Tuning a nanobody against a Fis family regulator

The target is a Fis family transcriptional regulator from Halomonas, possibly a single domain of it. Its binding site spans helices, loops and a short stretch of strand, mixing charged side chains with hydrophobic patches. All structures and binding outcomes here are computed predictions, not laboratory measurements.

Target sequence: MTAKEHGKIERKLVATLTHACEKAKYQLPGFEWLTHRVDYQHFPQSLVVTWVFDTSANLSKALNSNAKQLMLELTATVLYESDIVIDDIAQHVDFDSEQACLRTHNGDWKRRLRLTTTRH

Starting nanobody: EVQLLESGGGEVQPGGSLRLSCAASGFIIILHSMHWYRQAPGKQREWVSTIFRRGEIEYAESVKGRFTISRDNAKNTLYLQMSSLRAEDTAVYYCARHGGGPGLGGVWGQGTLVTVKP

The predicted pose of the binder on its target:
């Protein structure tokens, strides 16, 4: 896969994720934003979309409700619309909170996301 | 274009007060969690306070009881009211909106200097 192909995929993915993020802000209490990370040398297996909530309490509430399945389905839709074929959506979705990042990483998401690439 | 602009820094005596402002353009601040950070000379940037999108507030332990974060939707502006200032509060203060931290879609202001001086 060439660097031009990576750039096309990245632009489409960012556009589709942005659209889903803006809609989800009005549907999911405490939801803040989406981000993604990918190593195009291990694509698509390395692709992870992280759903970030304001507090760990609001995240926990969402994960213990029908909102969890909704987030998985929305992420699968984003990947489908971006022409990204995957086997198991759960392997491509992470969840986190601003509160957790503030408390453990001083709000440094670049550092925290790098440390969380190893799904537990 | 998305921007944050801090103002209200200056020199103040120990025990004094200052109000910092952070004017946002290109987005609506009450739709996001908003943060204050500070960086003293020779130190790493440290988190100061957060107001979450739904209104919950957190403070770093070092500023609890002395600083108050707030926002004004009509002015699209974030505030930090600082009181009982101490020499260790001397720093450049930044406001921020996270999008995964710096370089991951976040927005940072250029900072405003607060100097607490006897």
């Amino acid at each position: 896969m060439t660097a031009k192909e990576h750039g096309k995929i990245e632009r489409k993915l960012v556009a589709t994720l942005t659209h889903a993020c803006e809609k989800a802000k009005y549907q999911l209490p405490g939801f803040e934003w989406l981000t993604h990370r990918v190593d195009y040398q291990h694509f698509p297996q390395s692709l992870v979309v992280t759903w970030v909530f304001d507090t760990s309490a609001n995240l926990s509430k969402a994960l213990n409700s029908n909102a969890k399945q909704l987030m998985l389905e929305l992420t699968a839709t984003v990947l489908y619309e971006s022409d990204i074929v995957i086997d198991d959506i759960a392997q491509h979705v992470d969840f986190d909170s601003e509160q957790a990042c503030l408390r453990t990483h001083n709000g440094d998401w670049k550092r925290r996301l790098r440390l969380t690439t190893t799904r537990h | 274009e998305v921007q944050l602009l801090e103002s209200g820094g200056g020199e103040v005596q120990p025990g004094g007060s200052l109000r910092l402002s952070c004017a946002a353009s290109g987005f609506i601040i009450i739709l996001h969690s908003m943060h204050w950070y500070r960086q003293a000379p020779g130190k790493q940037r440290e988190w100061v306070s957060t107001i979450f999108r739904r209104g919950e507030i957190e403070y770093a332990e070092s500023v609890k009881g002395r600083f108050t974060i707030s926002r004004d939707n009509a002015k699209n502006t974030l505030y930090l009211q600082m009181s009982s200032l101490r020499a260790e509060d001397t720093a450049v203060y930044y406001c921020a909106r996270h999008g995964g931290g710096p370089g991951l879609g976040g927005v940072w202001g250029q900072g405003t200097l607060v100097t607490v001086k006897p």

Numbering runs sequentially along each chain rather than following an antibody scheme. The starting nanobody is the first working design, and each mutant is built on and compared with the current one. Mutations carry forward only where stated.

Is F52->N in the binder's CDR2 expected to raise or lower affinity?

Result: It is expected to lower it sharply. F52 lies against target D54, T55, E98, Q99 and L102, and the mutant has no reliable bound pose. A small, polar asparagine probably cannot replace that broad aromatic surface.

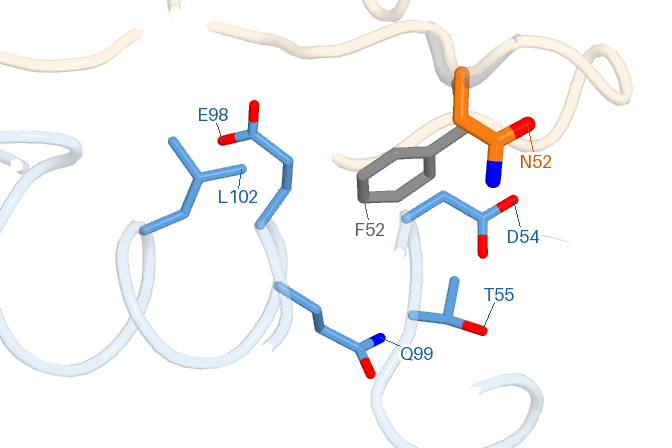
F52->N overlaid on the earlier pose, with the old side chain gray, the new one orange, and target D54, T55, E98, Q99 and L102 blue. These views use one predicted model apiece and draw its polar contacts as dashes; the description keeps to bonds found in a majority of the models.

If the binder carried E46->F in the framework and G101->R in CDR3, would binding get stronger?

Result: No, it is predicted to weaken greatly. E46 only grazes target N106, and G101 has no lasting contact. The mutant cannot be placed with confidence, and neither bulky replacement can be singled out for blame.

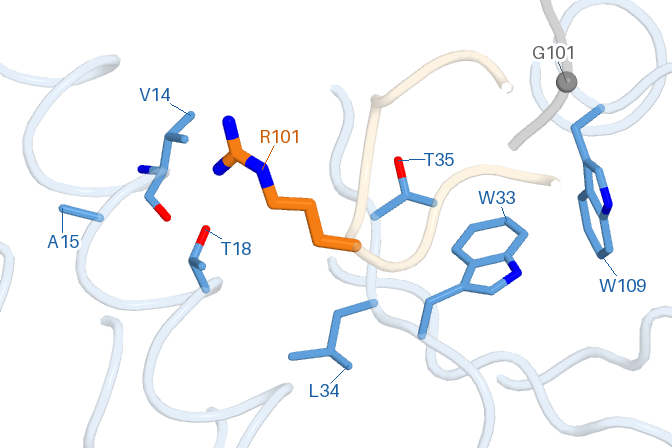
G101->R overlaid on the earlier pose, near target V14, T18, W33 and L34.

How does G100->D in CDR3 affect the bound state?

Result: Its modelled stability is about unchanged. The glycine brushes target W33, whereas the aspartate forms a salt bridge with target K25 but sits near target E22, so attraction and repulsion may cancel. Binder R53 also trades its salt bridge with target E32 for contacts with target K25 and D54.

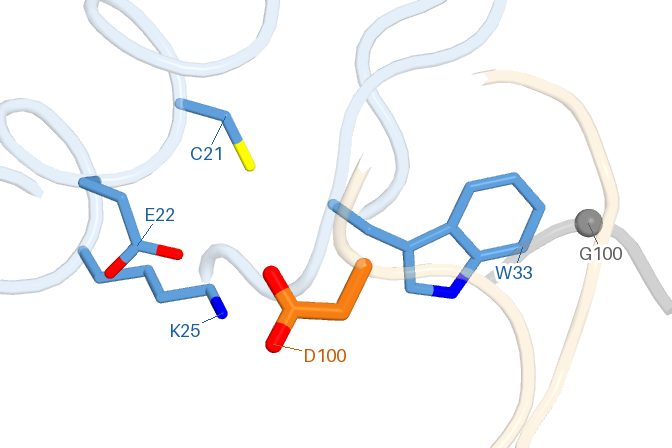
G100->D in the mutant's pose, with target C21, E22, K25 and W33.

What is H98->Y in CDR3 likely to do to binding?

Result: The prediction is weaker binding. Binder H98 hydrogen-bonds to target E98 and nestles against target G107 and W109. Tyrosine only skims target E98, L102 and G107, suggesting that the larger ring fits this spot poorly.

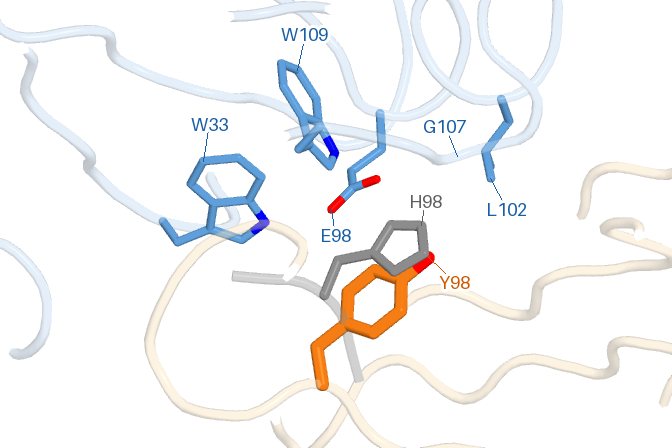
H98->Y beside target W33, E98, L102, G107 and W109.

Would you expect the framework mutation W47->L to destabilise the complex?

Result: Yes, it is predicted to do so severely. W47 covers target L102 and N106 and makes a backbone hydrogen bond to N106. No dependable pose emerges with leucine, which is still hydrophobic but probably too small to stand in for the flat indole ring.

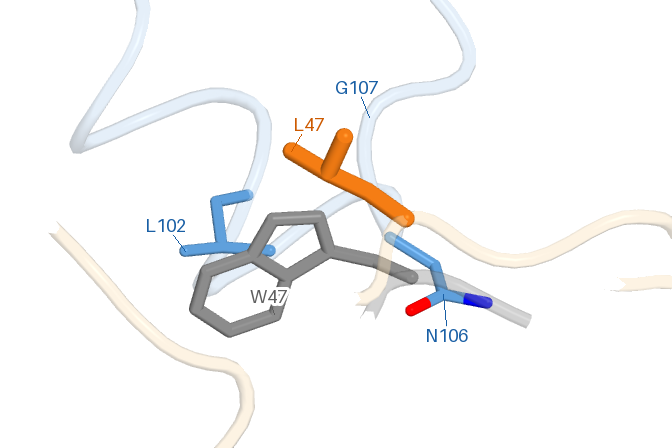
W47->L beside target L102, N106 and G107.

Does the mutant with L31->V in CDR1 and G99->A in CDR3 hold the target more tightly?

Result: Seemingly not; its predicted grip loosens. Binder position 31 has no steady contact either way, while position 99 loses a light touch on target W33. The pose shifts, binder F52 leaves target Q99 and L102, and binder H98 loses its hydrogen bond. Binder K64 also approaches the like-charged target R103. This pairing cannot show which mutation is responsible.

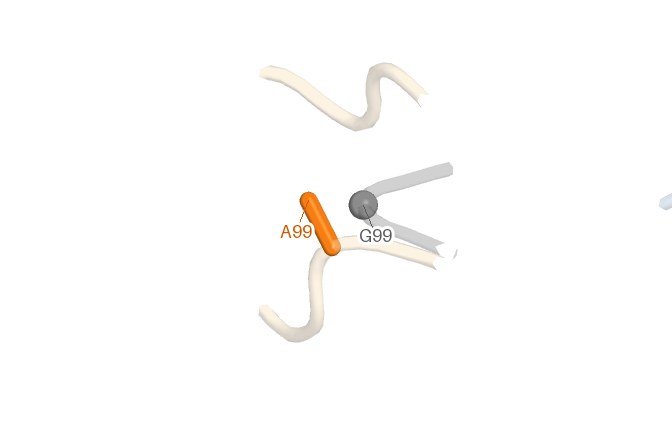
G99->A in the mutant's pose, with no target residue near enough to draw.

Are W47->Y and H98->Y together expected to enhance or reduce affinity?

Result: They are expected to reduce it greatly. Both replace side chains seated on the target, around its L102 and E98 respectively, and the mutant's placement is uncertain. H98->Y alone costs less, so tyrosine is probably a poor substitute for W47 too, despite being aromatic.

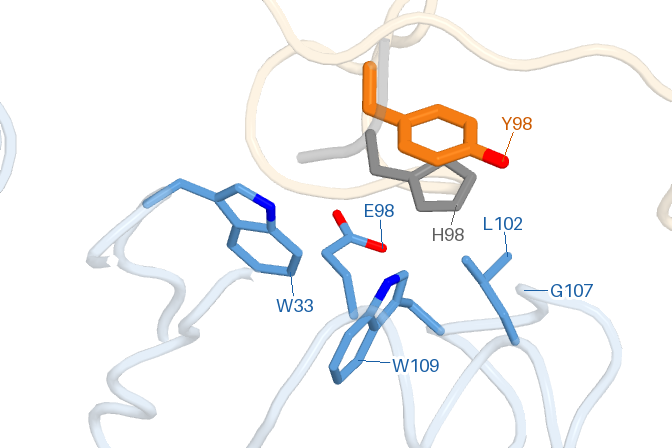
H98->Y from the double mutant, with target E98, G107 and W109.

If the binder carried G101->D in CDR3, would binding get stronger?

Result: No, predicted binding stays about the same. Neither residue keeps a contact with the target. Binder H98 loses its hydrogen bond to target E98 and its packing against target E98 and W109 at no evident cost, a warning that individual contacts do not always explain an outcome.

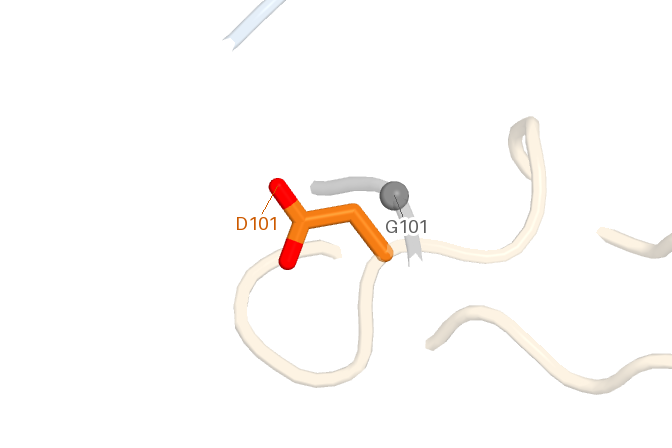
G101->D in the mutant's pose, with no target residue within drawing range.

How would you characterise the impact of G99->A alone on the bound state?

Result: The modelled bound state is destabilised. Alanine still grazes target W33, but binder F52 again leaves target Q99 and L102, and binder H98 loses its hydrogen bond. These losses therefore do not require L31->V. Glycine may allow a CDR3 backbone shape that even a methyl group disturbs.

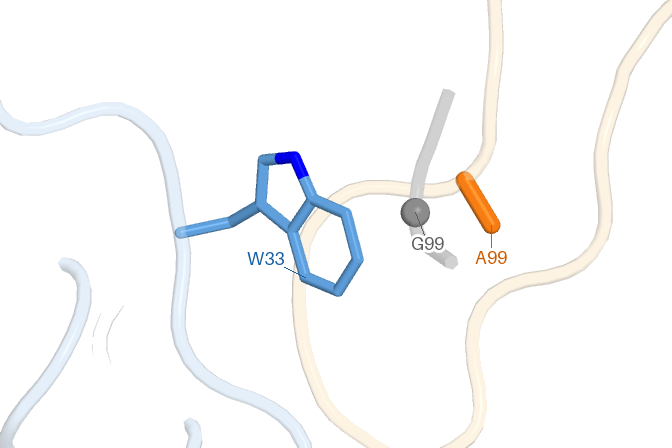
G99->A beside target W33.

What are R53->W in CDR2 and G99->I in CDR3 likely to do to binding?

Result: They are predicted to diminish it greatly. R53 hydrogen-bonds to the backbone of target F31 and forms a salt bridge with target E32, a charge pairing that tryptophan cannot supply. Isoleucine adds bulk where even alanine is unfavourable. Either could explain why no trustworthy pose remains.

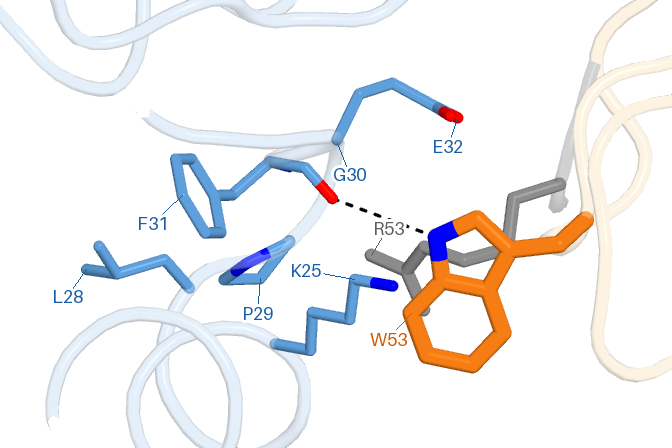
R53->W near target K25, P29, F31 and E32.

Would you expect H98->P with G101->A, both in CDR3, to destabilise the complex?

Result: Yes, the computed complex is less stable. Its geometry is unclear, but proline removes the histidine ring that meets target E98, G107 and W109, and it constrains the backbone. That is a plausible cause, though G101->A may contribute.

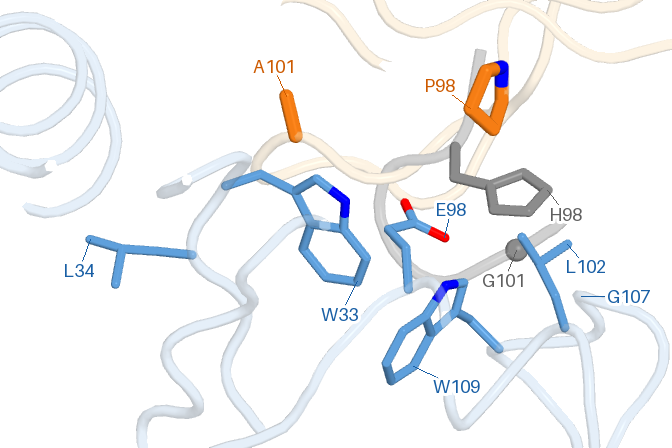
H98->P and G101->A with target W33, L34, E98 and W109.

Does the H98->E mutant hold the target more tightly?

Result: Seemingly not; its modelled grip loosens. There is no settled pose to inspect, but the mutation replaces a hydrogen-bond partner of target E98 with another negative charge, so repulsion is a reasonable inference.

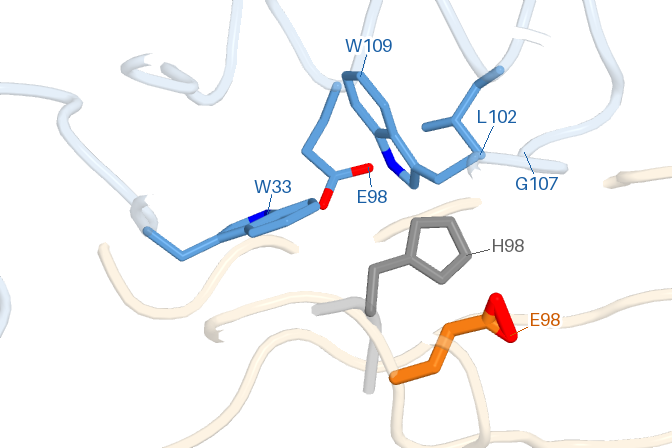
Binder H98->E beside target E98, G107 and W109.

Is L104->F in CDR3 expected to enhance or reduce affinity?

Result: It is expected to reduce it. L104 has no persistent target contact and the mutant has no reliable pose, so contacts offer no explanation. The larger ring might interfere with how the loop sits.

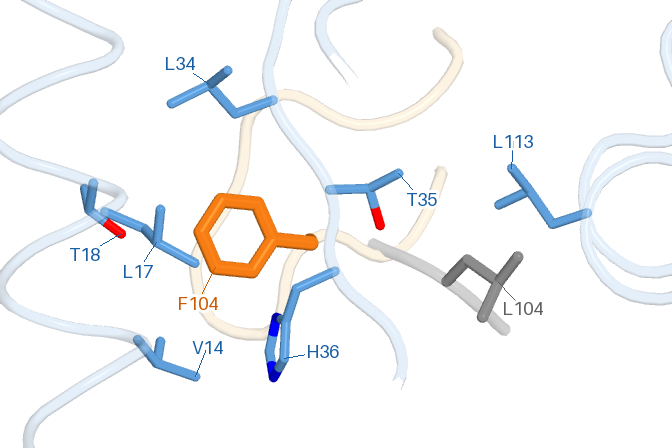
L104->F overlaid on the earlier pose, near target V14, L17, L34 and H36.

If the binder carried I29->V in CDR1 and L104->V in CDR3, would binding get stronger?

Result: Yes, it is predicted to strengthen, and this mutant becomes the working design. Neither position steadily touches the target before or after, so the benefit seems indirect, and it cannot be assigned to either valine alone. Binder Y37 gains a hydrogen bond to the backbone of target N106, while binder R45 loses its backbone bond to that residue. Binder R53 gives up its salt bridge with target E32 but settles against target D54, and binder R54 meets target G30. Smaller side chains may let the loops seat better.

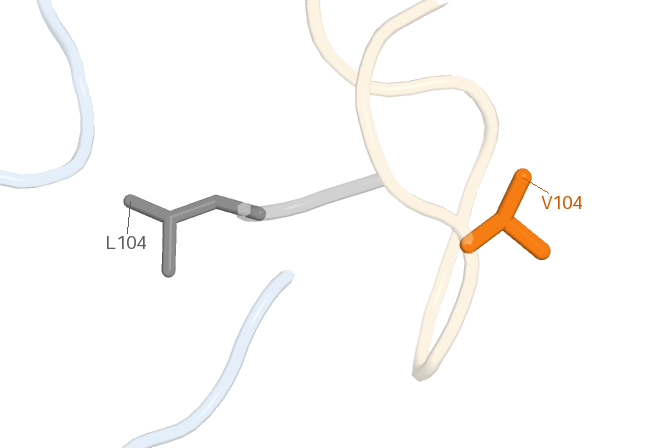
L104->V in the mutant's pose, with no target residue close enough to show.

What impact does R54->S in CDR2 have on the bound state?

Result: The modelled bound state is stabilised, and the mutation joins the working design. Binder R54 rests against target P29 and G30 and makes a backbone hydrogen bond to target D54. Serine gives up that packing, keeps the backbone bond and adds a side-chain hydrogen bond to the same aspartate. A short hydroxyl side chain suits a nearby carboxylate, which apparently outweighs the lost packing, including that of binder E56 against target T55.

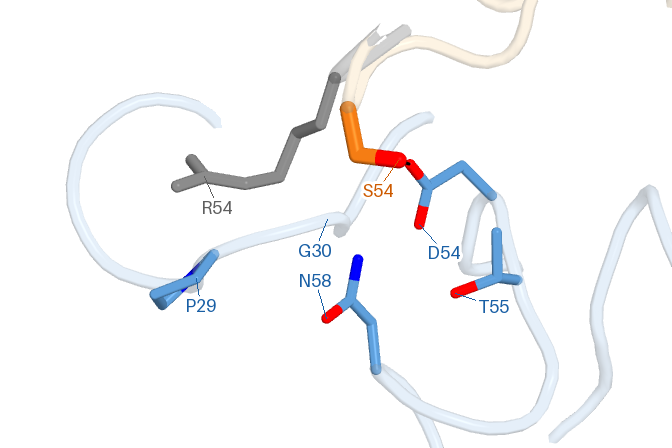
Binder R54->S with target P29, G30, D54 and T55.

What are T50->A and S54->A, both in CDR2, likely to do to binding?

Result: They are predicted to diminish it sharply. T50 presses against target L102, which alanine hardly reaches. Binder A54 keeps the backbone bond to target D54 but lacks the hydroxyl for the side-chain bond. Both losses plausibly matter, in unknown proportion.

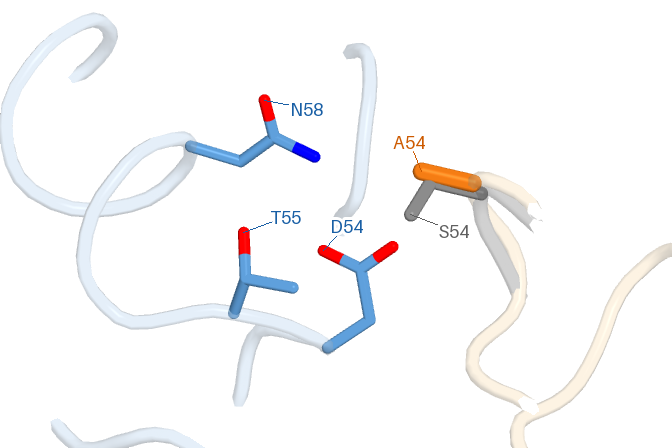
Binder S54->A beside target D54, T55 and N58.

Would you expect H98->E to destabilise the complex in the current working design?

Result: Yes, and the predicted loss is large. Binder H98 still engages target E98, G107 and W109, and glutamate again leaves the pose unresolved. The mutations carried forward do not seem to offset the presumed charge repulsion.

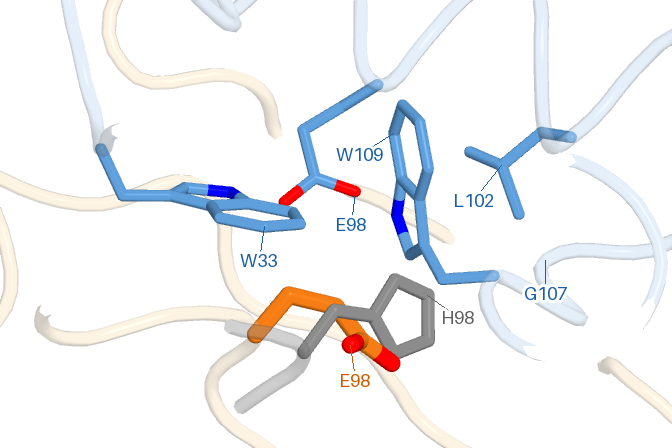
Binder H98->E with target W33, E98, L102, G107 and W109.

Does the mutant with G101->F in CDR3 hold the target more tightly?

Result: Seemingly not; its computed grip loosens. The glycine lightly touches target C21, W33 and L34, whereas phenylalanine lies against target V14, L17, L34, T35 and H36. However, binder Y37 loses its bond to target N106, and binder S33 and R53 lose packing against target E98 and E32, respectively. The ring may gain its local fit at the expense of the wider interface.

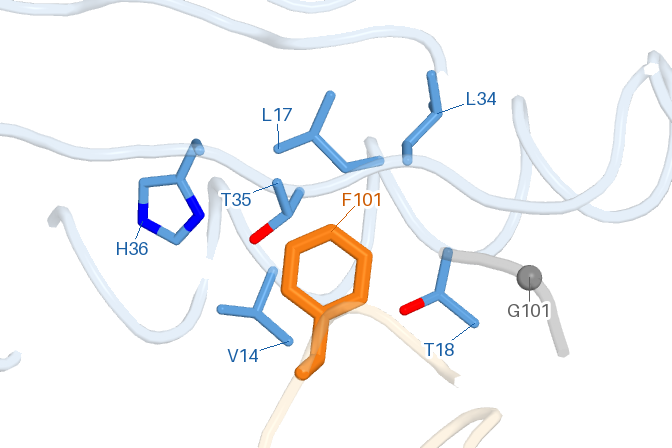
G101->F in the mutant's pose, with target V14, L17, L34, T35 and H36.

The best design overall carries I29->V, R54->S and L104->V. It has a confidently modelled interface and is predicted to bind far better than the starting nanobody.

Final sequence: EVQLLESGGGEVQPGGSLRLSCAASGFIVILHSMHWYRQAPGKQREWVSTIFRSGEIEYAESVKGRFTISRDNAKNTLYLQMSSLRAEDTAVYYCARHGGGPGVGGVWGQGTLVTVKP

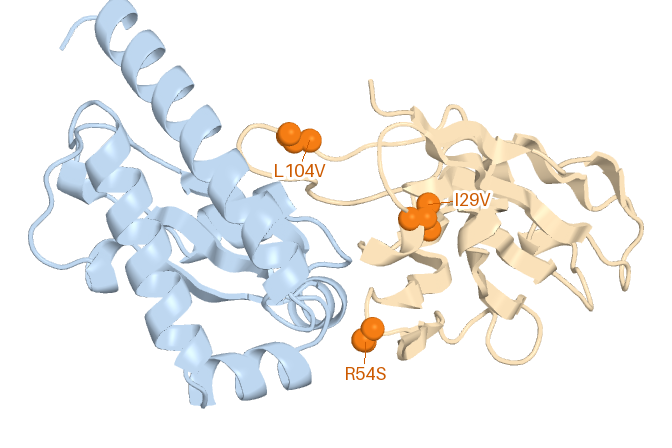
The final complex, with the target pale blue, the binder pale orange and the side chains that differ from the start as orange spheres.

Against this target, the predictions favour large aromatic side chains at binder W47 and F52, which join T50 around target L102. They favour histidine at binder position 98, facing target E98 and W109, and a small hydrogen-bond donor, serine, at binder position 54, facing target D54. Other modelled contacts are not tested individually: binder S33 and R53 meet target E32, binder Y37 bonds to target N106, binder E58 pairs with target Q99 and R103, and binder P102 covers the hydrophobic patch around target V14, L17 and L34.

The predictions also favour glycine at binder position 99 and the pair of valines at 29 and 104. Aspartate at binder position 100 or 101 is tolerated in the starting design but brings no gain. They disfavour shrinking the aromatic anchors, placing a negative charge opposite target E98, trimming binder T50 and S54 together, and adding bulk to CDR3 at 99, 101 or 104, even when that bulk makes new contacts.